# Substitutions on a Minibinder for an N-acetyltransferase Domain

What is the target, and how does the starting design sit on it? The target is an N-acetyltransferase domain-containing protein, and the sequence shown may be only one domain of it. Enzymes of this family typically move an acetyl group from acetyl-CoA onto an amine.

Target sequence: MIRKLDIKDLASCIKLFKQSVSMLCKNDYTKEQIHAWTNIDQKAWEEKFQKQLGFVYEEKDKIISFISINLKEKTLDLCFTYVNFAYQGYGKALLEFALKNYPYNEIYTFASLSAKNFFLKAGFKIIKENIAIRDQQELKNFLMKKEIN

The binder is a 92-residue minibinder built from helices.

Starting design: SIEEAFYERVFAIQDDESSSLDEFFRAFSRAQDEALEELRAEGDPESEQALRKLELQRLLINDMPEAKALAEELAKEPGELGDAARTALEWM

A model of the two together, with the target as the first chain:
């Protein structure tokens, strides 16, 4: 079932994020790039969960997938699904639900190499290639935009 | 069933607070391998459907080139297995 993201979910979502990036993105990024990506600032994530519009897909009290949108920047910030449930429609369901609750007519995201096709099929278009710098690692991603009618 | 036991095991692996990422990878891969082995050994129709579903998921998770062809083949089937394959194809 889909519910609002809550600060109590922080630890579980961080763990899910690290597990999913490390396993699902290993063919698109080096081990060092994945380590840099997953070496997150916990205080920054706490602020995201307090301030952003977020939702979780939950079954039997376990978080399967979560999404978070920065409304001020009109940016989909986080969208991750637990490894075993990848490619089964949970991310799509969360995105569709979140956009019904989203009050603007456009949204951006910085899509990883691994997430690019998911966002293309969700109606986002690539605006430009981008390189994120994390712990001296360069991680290529894509600035993408969806118009919401 | 073997499939139900597998799902309980992967949630337990997710919740293991003491495991490193390397320990997570090994435990998850071992759970997949053991479930596939057990499903192959059973040989009944229900186990065969679970086997094909789990094999598709393993190929998808590891970004294997065979995943698309298997999903396209399975998408022709009615029922839960075909539904899972059609869902997977939406994101390829």
């Amino acid at each position: 079932m889909i519910r609002k993201l809550d600060i109590k979910d922080l630890a579980s979502c961080i763990k899910l994020f690290k597990q999913s990036v490390s396993m699902l993105c290993k063919n698109d990024y080096t081990k060092e790039q994945i380590h840099a990506w997953t070496n997150i600032d916990q205080k920054a994530w706490e602020e995201k969960f307090q301030k952003q519009l977020g939702f979780v897909y939950e079954e039997k009290d376990k978080i399967i997938s979560f999404i978070s949108i920065n409304l001020k920047e009109k940016t989909l910030d986080l969208c991750f699904t637990y490894v075993n449930f990848a490619y089964q429609g949970y991310g799509k369901a969360l995105l569709e639900f979140a956009l019904k609750n989203y009050p603007y007519n456009e949204i951006y995201t910085f899509a990883s190499l691994s997430a690019k096709n998911f966002f293309l099929k969700a109606g986002f278009k690539i605006i430009k290639e981008n390189i994120a710098i994390r712990d001296q690692q360069e991680l290529k991603n894509f600035l993408m935009k969806k118009e919401i009618n | 069933s073997i499939e139900e036991a597998f799902y309980e095991r992967v949630f337990a692996i997710q919740d293991d607070e003491s495991s490193s990422l390397d320990e997570f990878f090994r435990a998850f891969s071992r759970a997949q391998d053991e479930a596939l082995e057990e499903l192959r050994a059973e040989g009944d129709p229900e186990s065969e459907q679970a086997l094909r579903k789990l094999e598709l998921q393993r190929l998808l998770i590891n970004d294997m080139p065979e995943a698309k062809a298997l999903a396209e083949e399975l998408a022709k089937e009615p029922g839960e297995l075909g539904d899972a394959a059609r869902t997977a194809l939406e994101w390829m």

All structures and binding outcomes here come from computation; none was measured in a laboratory.

In the starting model, three parts of the binder meet the target. Helix 1 lays binder F11 against target K62 and F85, with binder D15 in a salt bridge to K62. Helix 2 brings F24, F25 and F28 to a patch that includes target M23, Y82 and V83. Helices 3 and 5 cover the rest: binder Q57 and N62 hydrogen-bond to the loops around N84 and K26, while L60 and W91 rest on Y87 and on K92, F118 and K121. The target surface is therefore mixed, with greasy and aromatic residues set among many lysines.

Each round below tests one substitution, or a pair, against the incumbent, the best design so far.

## A88W

Is A88W, in helix 5, expected to increase the affinity of the binder for the target?

Prediction: No; a decrease is expected, and the starting design remains the incumbent. A88 hardly reaches target Y87, whereas W88 lies firmly against it. Elsewhere, the backbone hydrogen bond from binder D16 to K15 disappears, as does the one from the Q57 side chain to the backbone of A86. A likely reason is that the bulky tryptophan gains its aromatic contact at the expense of these polar ones.

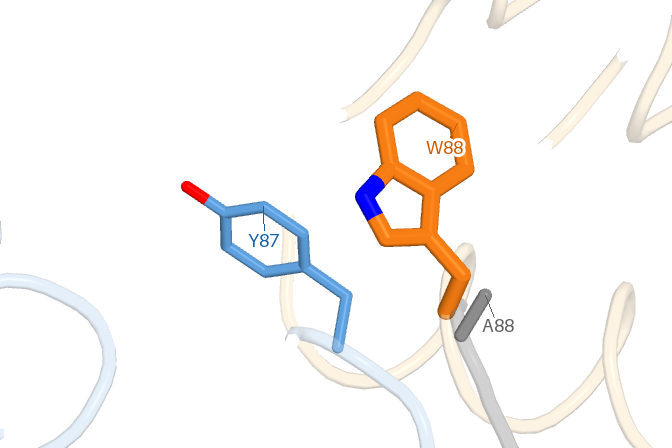
A88W, with the old side chain in gray, the new one in orange and target residue Y87 in blue. In every panel, a dashed line is a polar contact in that particular model; the description keeps to bonds found in a majority of the models.

## Q14M

What's the binding outcome of Q14M, in helix 1?

Prediction: A large reduction, so the incumbent is unchanged. Q14 packs on target Y82, and its backbone hydrogen-bonds to K15. With M14 the model settles on no reliable binding pose, so there are no new contacts to read. Methionine is close to glutamine in size but lacks its polar group, which may matter here, though the contacts cannot confirm it.

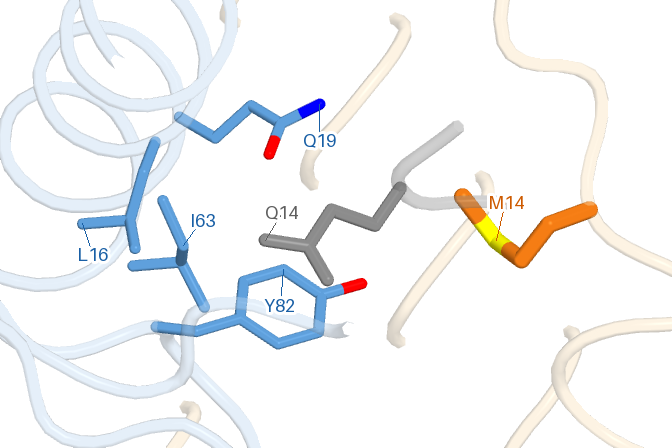
Q14M laid onto the earlier design's pose, with target residues L16, Q19, I63 and Y82.

## F11R + F24L

Would F11R in helix 1 and F24L in helix 2, made together, make the binder better?

Prediction: Probably not; it looks far worse, and the starting design stays in place. F11 packs on target K62 and F85, and F24 on Q19, Y82 and V83. The double variant yields no trustworthy pose, so neither new side chain can be placed. One plausible problem is arginine's positive charge arriving near K62, also positive, but this round cannot divide the blame between the two substitutions.

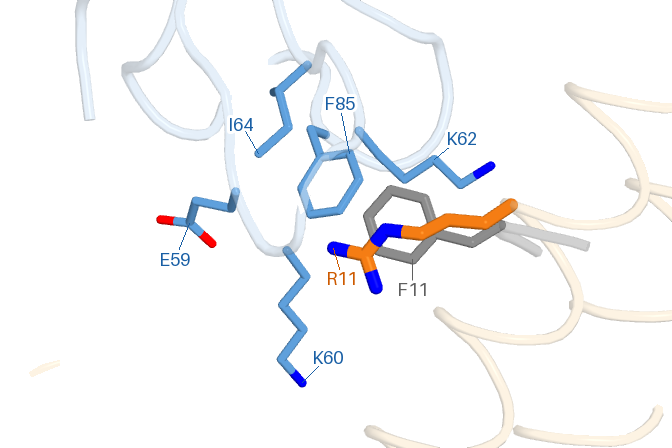
F11R from the paired round, with target residues E59, K60, K62, I64 and F85.

## F25E

Is F25E, in helix 2, expected to increase the affinity of the binder for the target?

Prediction: Yes, an increase is expected, and the design carrying E25 becomes the incumbent. F25 packs on target S22 and M23; E25 keeps only the M23 contact. Around it, binder E17 forms a salt bridge with K15 and F24 now reaches M23, while D15 loses its packing on K62 and I61 its packing on M23. The large aromatic ring is apparently not needed here, perhaps because a smaller residue lets its neighbors settle better.

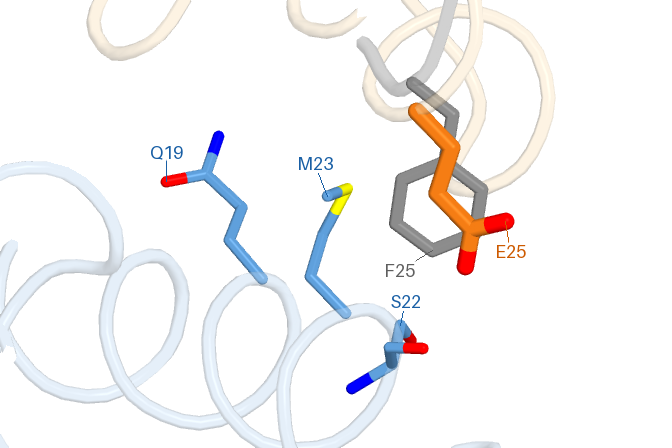
F25E, with target residues Q19, S22 and M23.

## E25G

What's the binding outcome of E25G, at the position just changed in helix 2?

Prediction: No meaningful shift, so E25 is kept. Glycine has no side chain to offer, and the contact with target M23 shrinks to almost nothing. Binder Y7 picks up packing on F85, and the backbone of M92 hydrogen-bonds to K121. Since glycine does as well as glutamate, the benefit of F25E may owe more to losing phenylalanine than to gaining a negative charge.

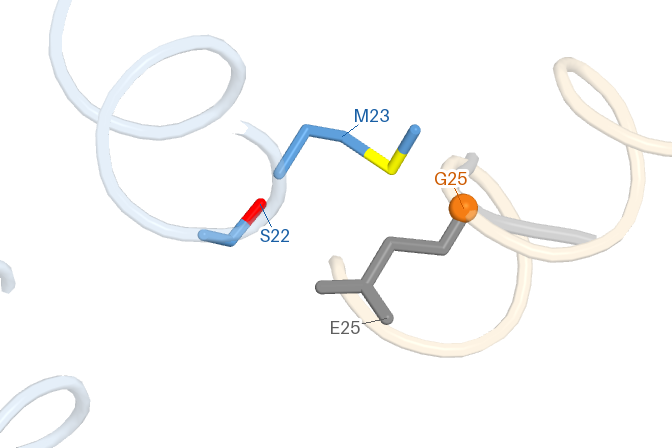
E25G, with target residues S22 and M23.

## F11R

Would F11R in helix 1, this time alone, make the binder better?

Prediction: Probably not; it looks far worse, and F11 remains in the incumbent. F11 packs on both K62 and F85 of the target. R11 still lies along K62 but gives up F85. Binder F24 also loses Y82, and V10 loses its backbone hydrogen bond to that residue. A new salt bridge from binder E25 to K26 does not compensate. The likely trouble is a positive side chain pressed against a positive lysine where an aromatic ring had been.

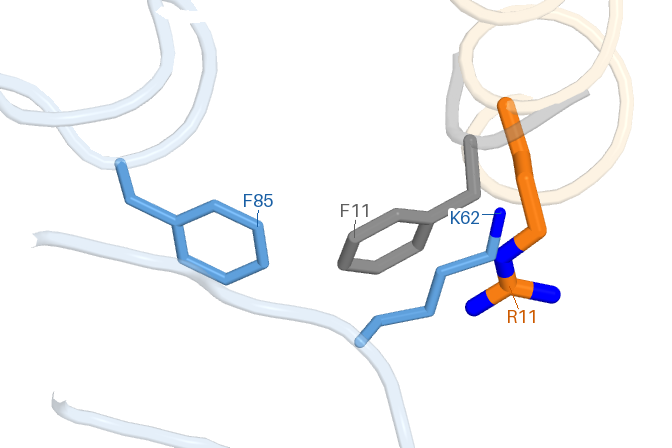
F11R, with target residues K62 and F85.

## Q14L

Is Q14L, in helix 1, expected to increase the affinity of the binder for the target?

Prediction: No; a large decrease is expected, and Q14 stays. In the incumbent, Q14 packs on target Y82 and its backbone hydrogen-bonds to Q19. L14 touches more, packing on K15, Q19 and Y82, yet that hydrogen bond is gone. Binder E25 gains a salt bridge with K26 as well, so counting contacts would suggest the opposite result. Perhaps the added greasy packing does not repay the lost hydrogen bond.

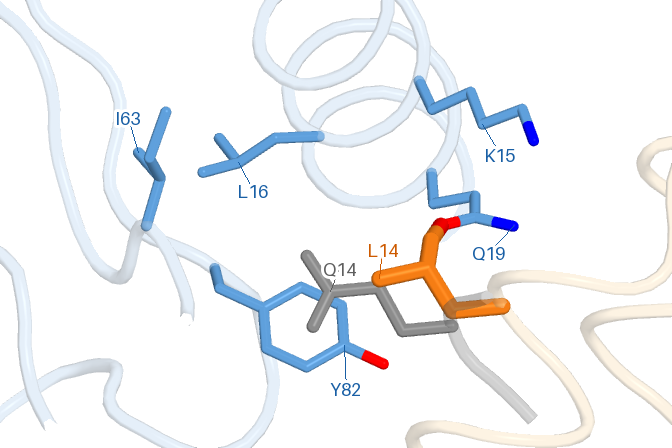
Q14L, with target residues K15, L16, Q19, I63 and Y82.

## F28L

What's the binding outcome of F28L, in helix 2?

Prediction: A reduction, and F28 is retained. F28 packs on target M23, V83 and N84, and L28 only grazes all three. Binder F6 moves onto N84, V10 onto Y82, and E25 pairs with K26, but these gains do not rescue the design. Leucine is greasy too, so the simplest inference is that it is too small to fill the space left by the ring.

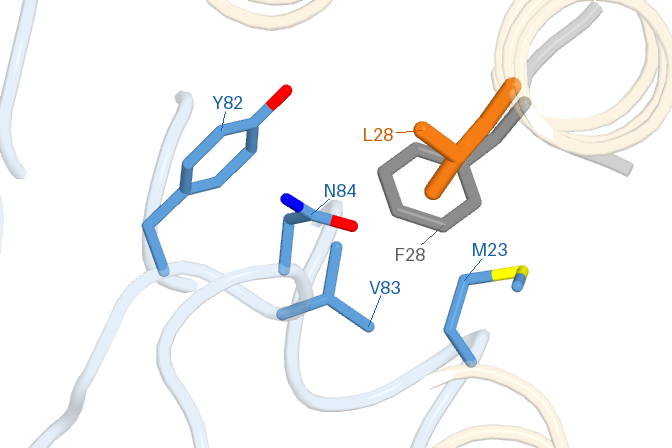
F28L, with target residues M23, Y82, V83 and N84.

## E66K

Would E66K, in helix 4, make the binder better?

Prediction: Probably, yes, and K66 joins E25 in the new incumbent. Neither E66 nor K66 has a steady contact with the target. Nearby changes are mixed: binder M64 packs on Y87 and Y7 on F85, while Q57 loses its hydrogen bond to the backbone of N84 and N62 its backbone bond to N27. The contacts do not really explain the improvement.

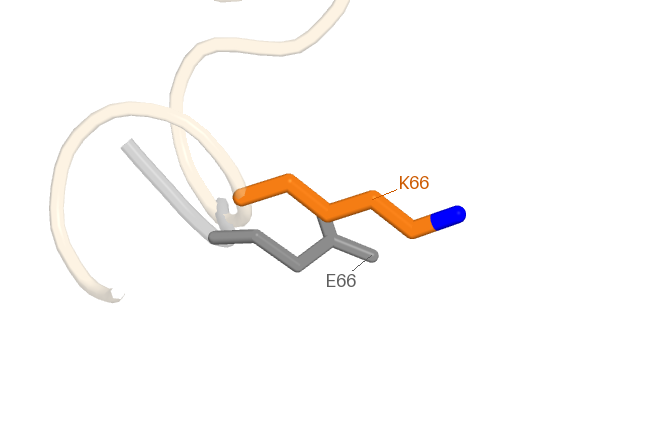
E66K, with no target residue close enough to be drawn.

## L60Q + W91D

Is the pair L60Q, in helix 3, and W91D, in helix 5, expected to increase the affinity of the binder for the target?

Prediction: Yes, an increase is expected, and both substitutions enter the incumbent. Q60 keeps the packing on target Y87 that L60 had. W91 packs on K92, F118 and K121; D91 packs instead on Y87 and F118, and its side chain hydrogen-bonds to the backbone of G89. Binder Q57 also regains its hydrogen bond to the backbone of N84. An acidic residue plausibly suits a spot near two lysines, but the pair was tested only together, so neither half can claim the gain.

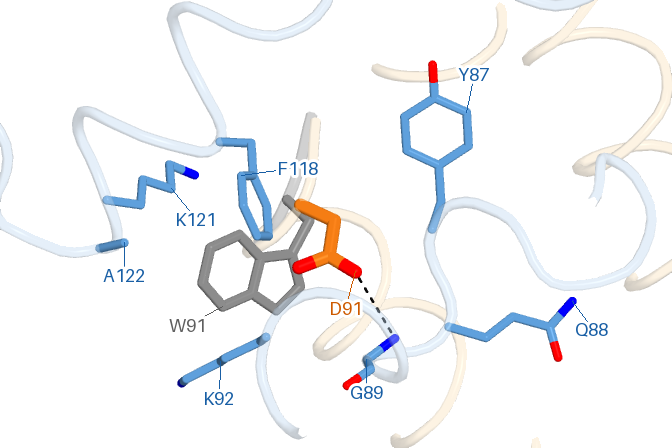
W91D from the paired round, with target residues Y87, Q88, G89, K92, F118, K121 and A122.

## L21V + L89H

What's the binding outcome of L21V in helix 2 combined with L89H in helix 5?

Prediction: A reduction, so both leucines stay. L21 packs on target K18 and Q19, while the shorter V21 holds only K18. At position 89 the contact is a backbone hydrogen bond to K121, and it survives the change to histidine. Binder Q14 and M92 each lose a backbone bond, to Q19 and N117. The smaller side chain at 21 may contribute, but the round does not isolate it.

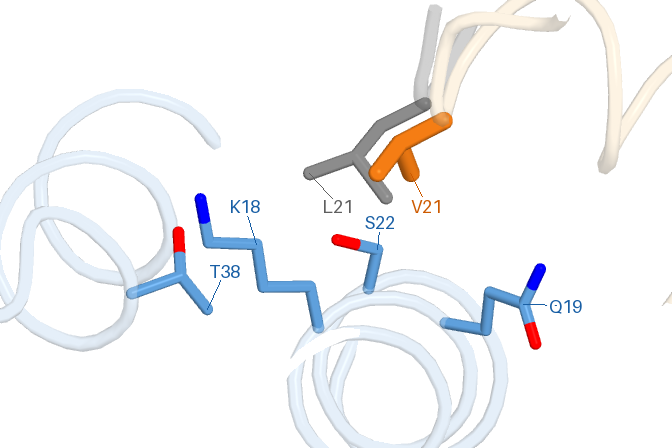
L21V from the paired round, with target residues K18, Q19, S22 and T38.

## E55Q

Would E55Q, in helix 3, make the binder better?

Prediction: Probably not; it looks unchanged, and E55 is kept. Neither side chain has a steady contact with the target, so removing the negative charge here has little to act on. The one recorded gain is at binder D91, whose side chain now hydrogen-bonds to the backbone of Q88.

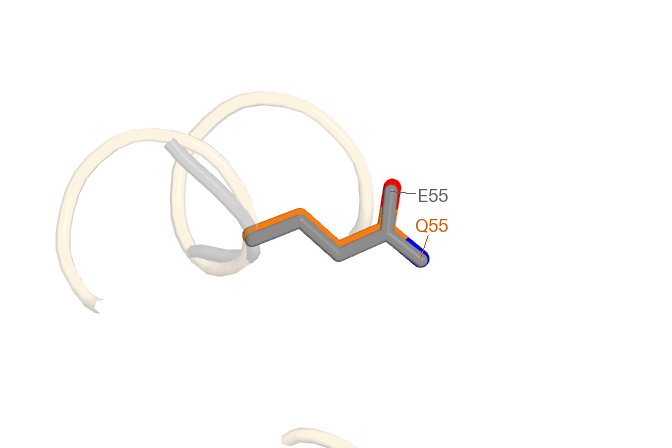
E55Q, with no target residue close enough to be drawn.

## F24T + E90Y

Is the pair F24T, in helix 2, and E90Y, in helix 5, expected to increase the affinity of the binder for the target?

Prediction: No; a large decrease is expected, and the incumbent holds. F24 packs on target Q19, M23, Y82 and V83, but T24 retains only Q19. Y90 does find contacts that E90 lacks, packing on K92 and K121 and hydrogen-bonding to the backbone of K121. A small, polar threonine probably cannot replace the phenylalanine's broad greasy contact, though the two changes were not separated.

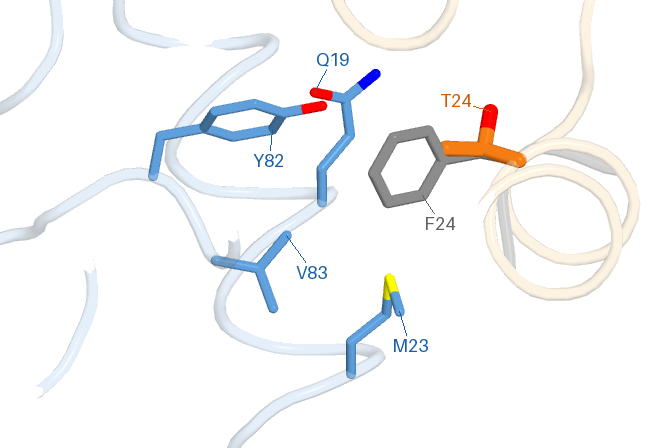
F24T from the paired round, with target residues Q19, M23, Y82 and V83.

## Q14M + E80P

What's the binding outcome of Q14M in helix 1 joined with E80P in helix 5?

Prediction: No meaningful shift, so the incumbent keeps Q14 and E80. M14 still packs on target Y82 and keeps its backbone hydrogen bond to K15, losing only the one to Q19. Binder V10 loses its backbone bond to Y82. Position 80 has no steady target contact before or after. Methionine is thus tolerated here, unlike in the starting design; the later background or E80P may be responsible, and the contacts do not say which.

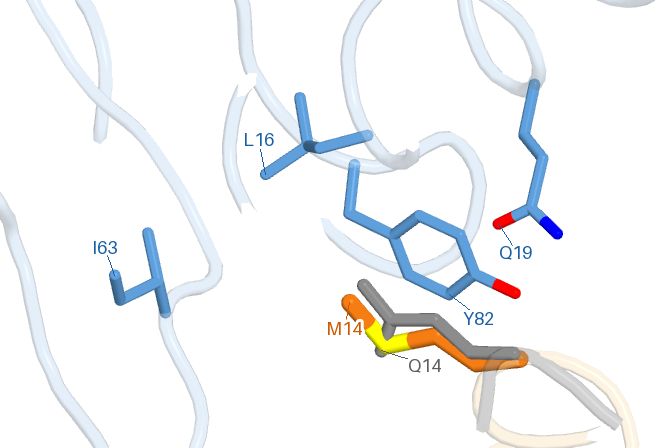
Q14M from the paired round, with target residues L16, Q19, I63 and Y82.

## I13T

Would I13T, in helix 1, make the binder better?

Prediction: Probably not; it looks far worse, and I13 stays. I13 only brushes target Q19, and T13 has no steady contact at all. Nearby, binder Q14 loses its backbone bond to Q19 and F24 its packing on V83, although V10 and F11 gain packing on Y82. So small a direct loss does not account for so large a drop.

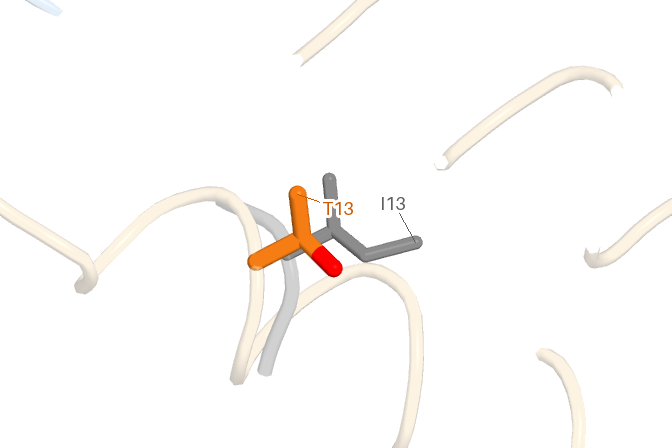
I13T, with no target residue close enough to be drawn.

## F24Y + I61M

Is the pair F24Y, in helix 2, and I61M, in helix 3, expected to increase the affinity of the binder for the target?

Prediction: No; a decrease is expected, and the incumbent is unchanged. Y24 gains a hydrogen bond to target Y82 but no longer packs on Y82 or V83. M61 keeps its backbone bond to N27 and its packing on V83 but loses M23. Binder Q57 also drops its hydrogen bond to the backbone of N84. The new polar contact probably does not repay the lost greasy ones, though the pair hides each share.

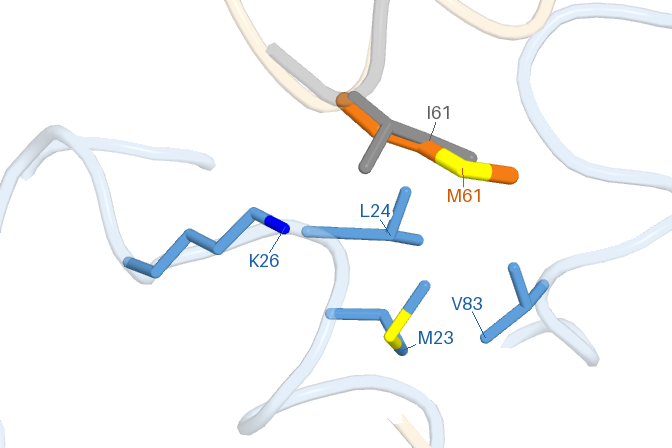
I61M from the paired round, with target residues M23, L24, K26 and V83.

## D16W

What's the binding outcome of D16W, in the loop after helix 1?

Prediction: A large reduction, and D16 is kept. Both D16 and W16 barely meet target K15, so the bulky ring wins no real contact of its own. Binder V10 and F11 gain packing on Y82, and A88 on Y87, without rescuing the design. One possible reason is the loss of a negative charge close to a lysine.

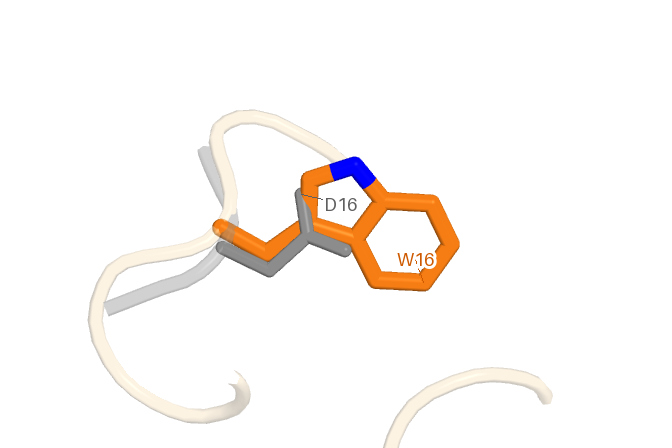
D16W, with no target residue close enough to be drawn.

## The final design

Which design comes out best? It is the incumbent that has stood since L60Q + W91D, carrying F25E, E66K, L60Q and W91D. It is predicted to bind far better than the starting design, and its modelled interface is confident.

Final design: SIEEAFYERVFAIQDDESSSLDEFERAFSRAQDEALEELRAEGDPESEQALRKLELQRLQINDMPKAKALAEELAKEPGELGDAARTALEDM

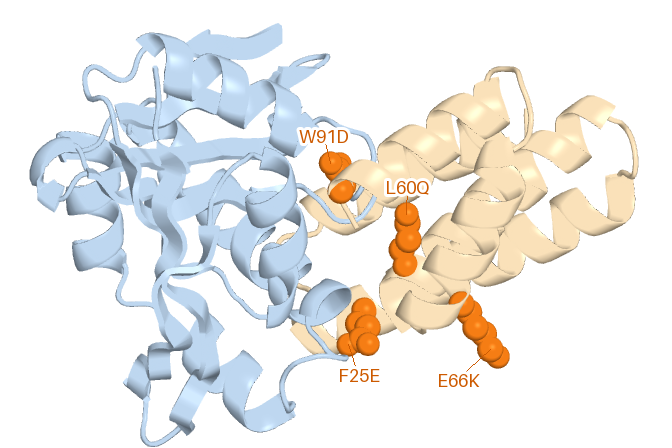
The whole final complex, with the target in pale blue, the binder in pale orange and the side chains that differ from the start as orange spheres.

## What this target wants from a binder

Which positions carry the interface? The predictions favor an aromatic residue at binder 11, against target K62 and F85, where arginine fails both alone and in a pair. They also favor phenylalanine at 28, against M23, V83 and N84, where leucine falls short. Phenylalanine at 24 looks equally important, since every round that replaces it loses, but each of those rounds carried a second substitution.

Where does polarity help? Acidic residues suit the lysine-rich edges: in the final model, binder D15 pairs with K62, E17 with K15 and E25 with K26. Position 25 does not strictly need its charge, as glycine does equally well; it mainly seems better without phenylalanine. Aspartate at 91 and glutamine at 60 are favored as a pair, while the benefit of lysine at 66 remains unexplained.

What is best avoided? The predictions speak against arginine beside K62, tryptophan at 16 or 88, and threonine at 13. Position 14 calls for caution: leucine fails, while methionine fails in one background and passes in another alongside E80P. More contacts do not guarantee a better predicted binder, as Q14L and A88W both show.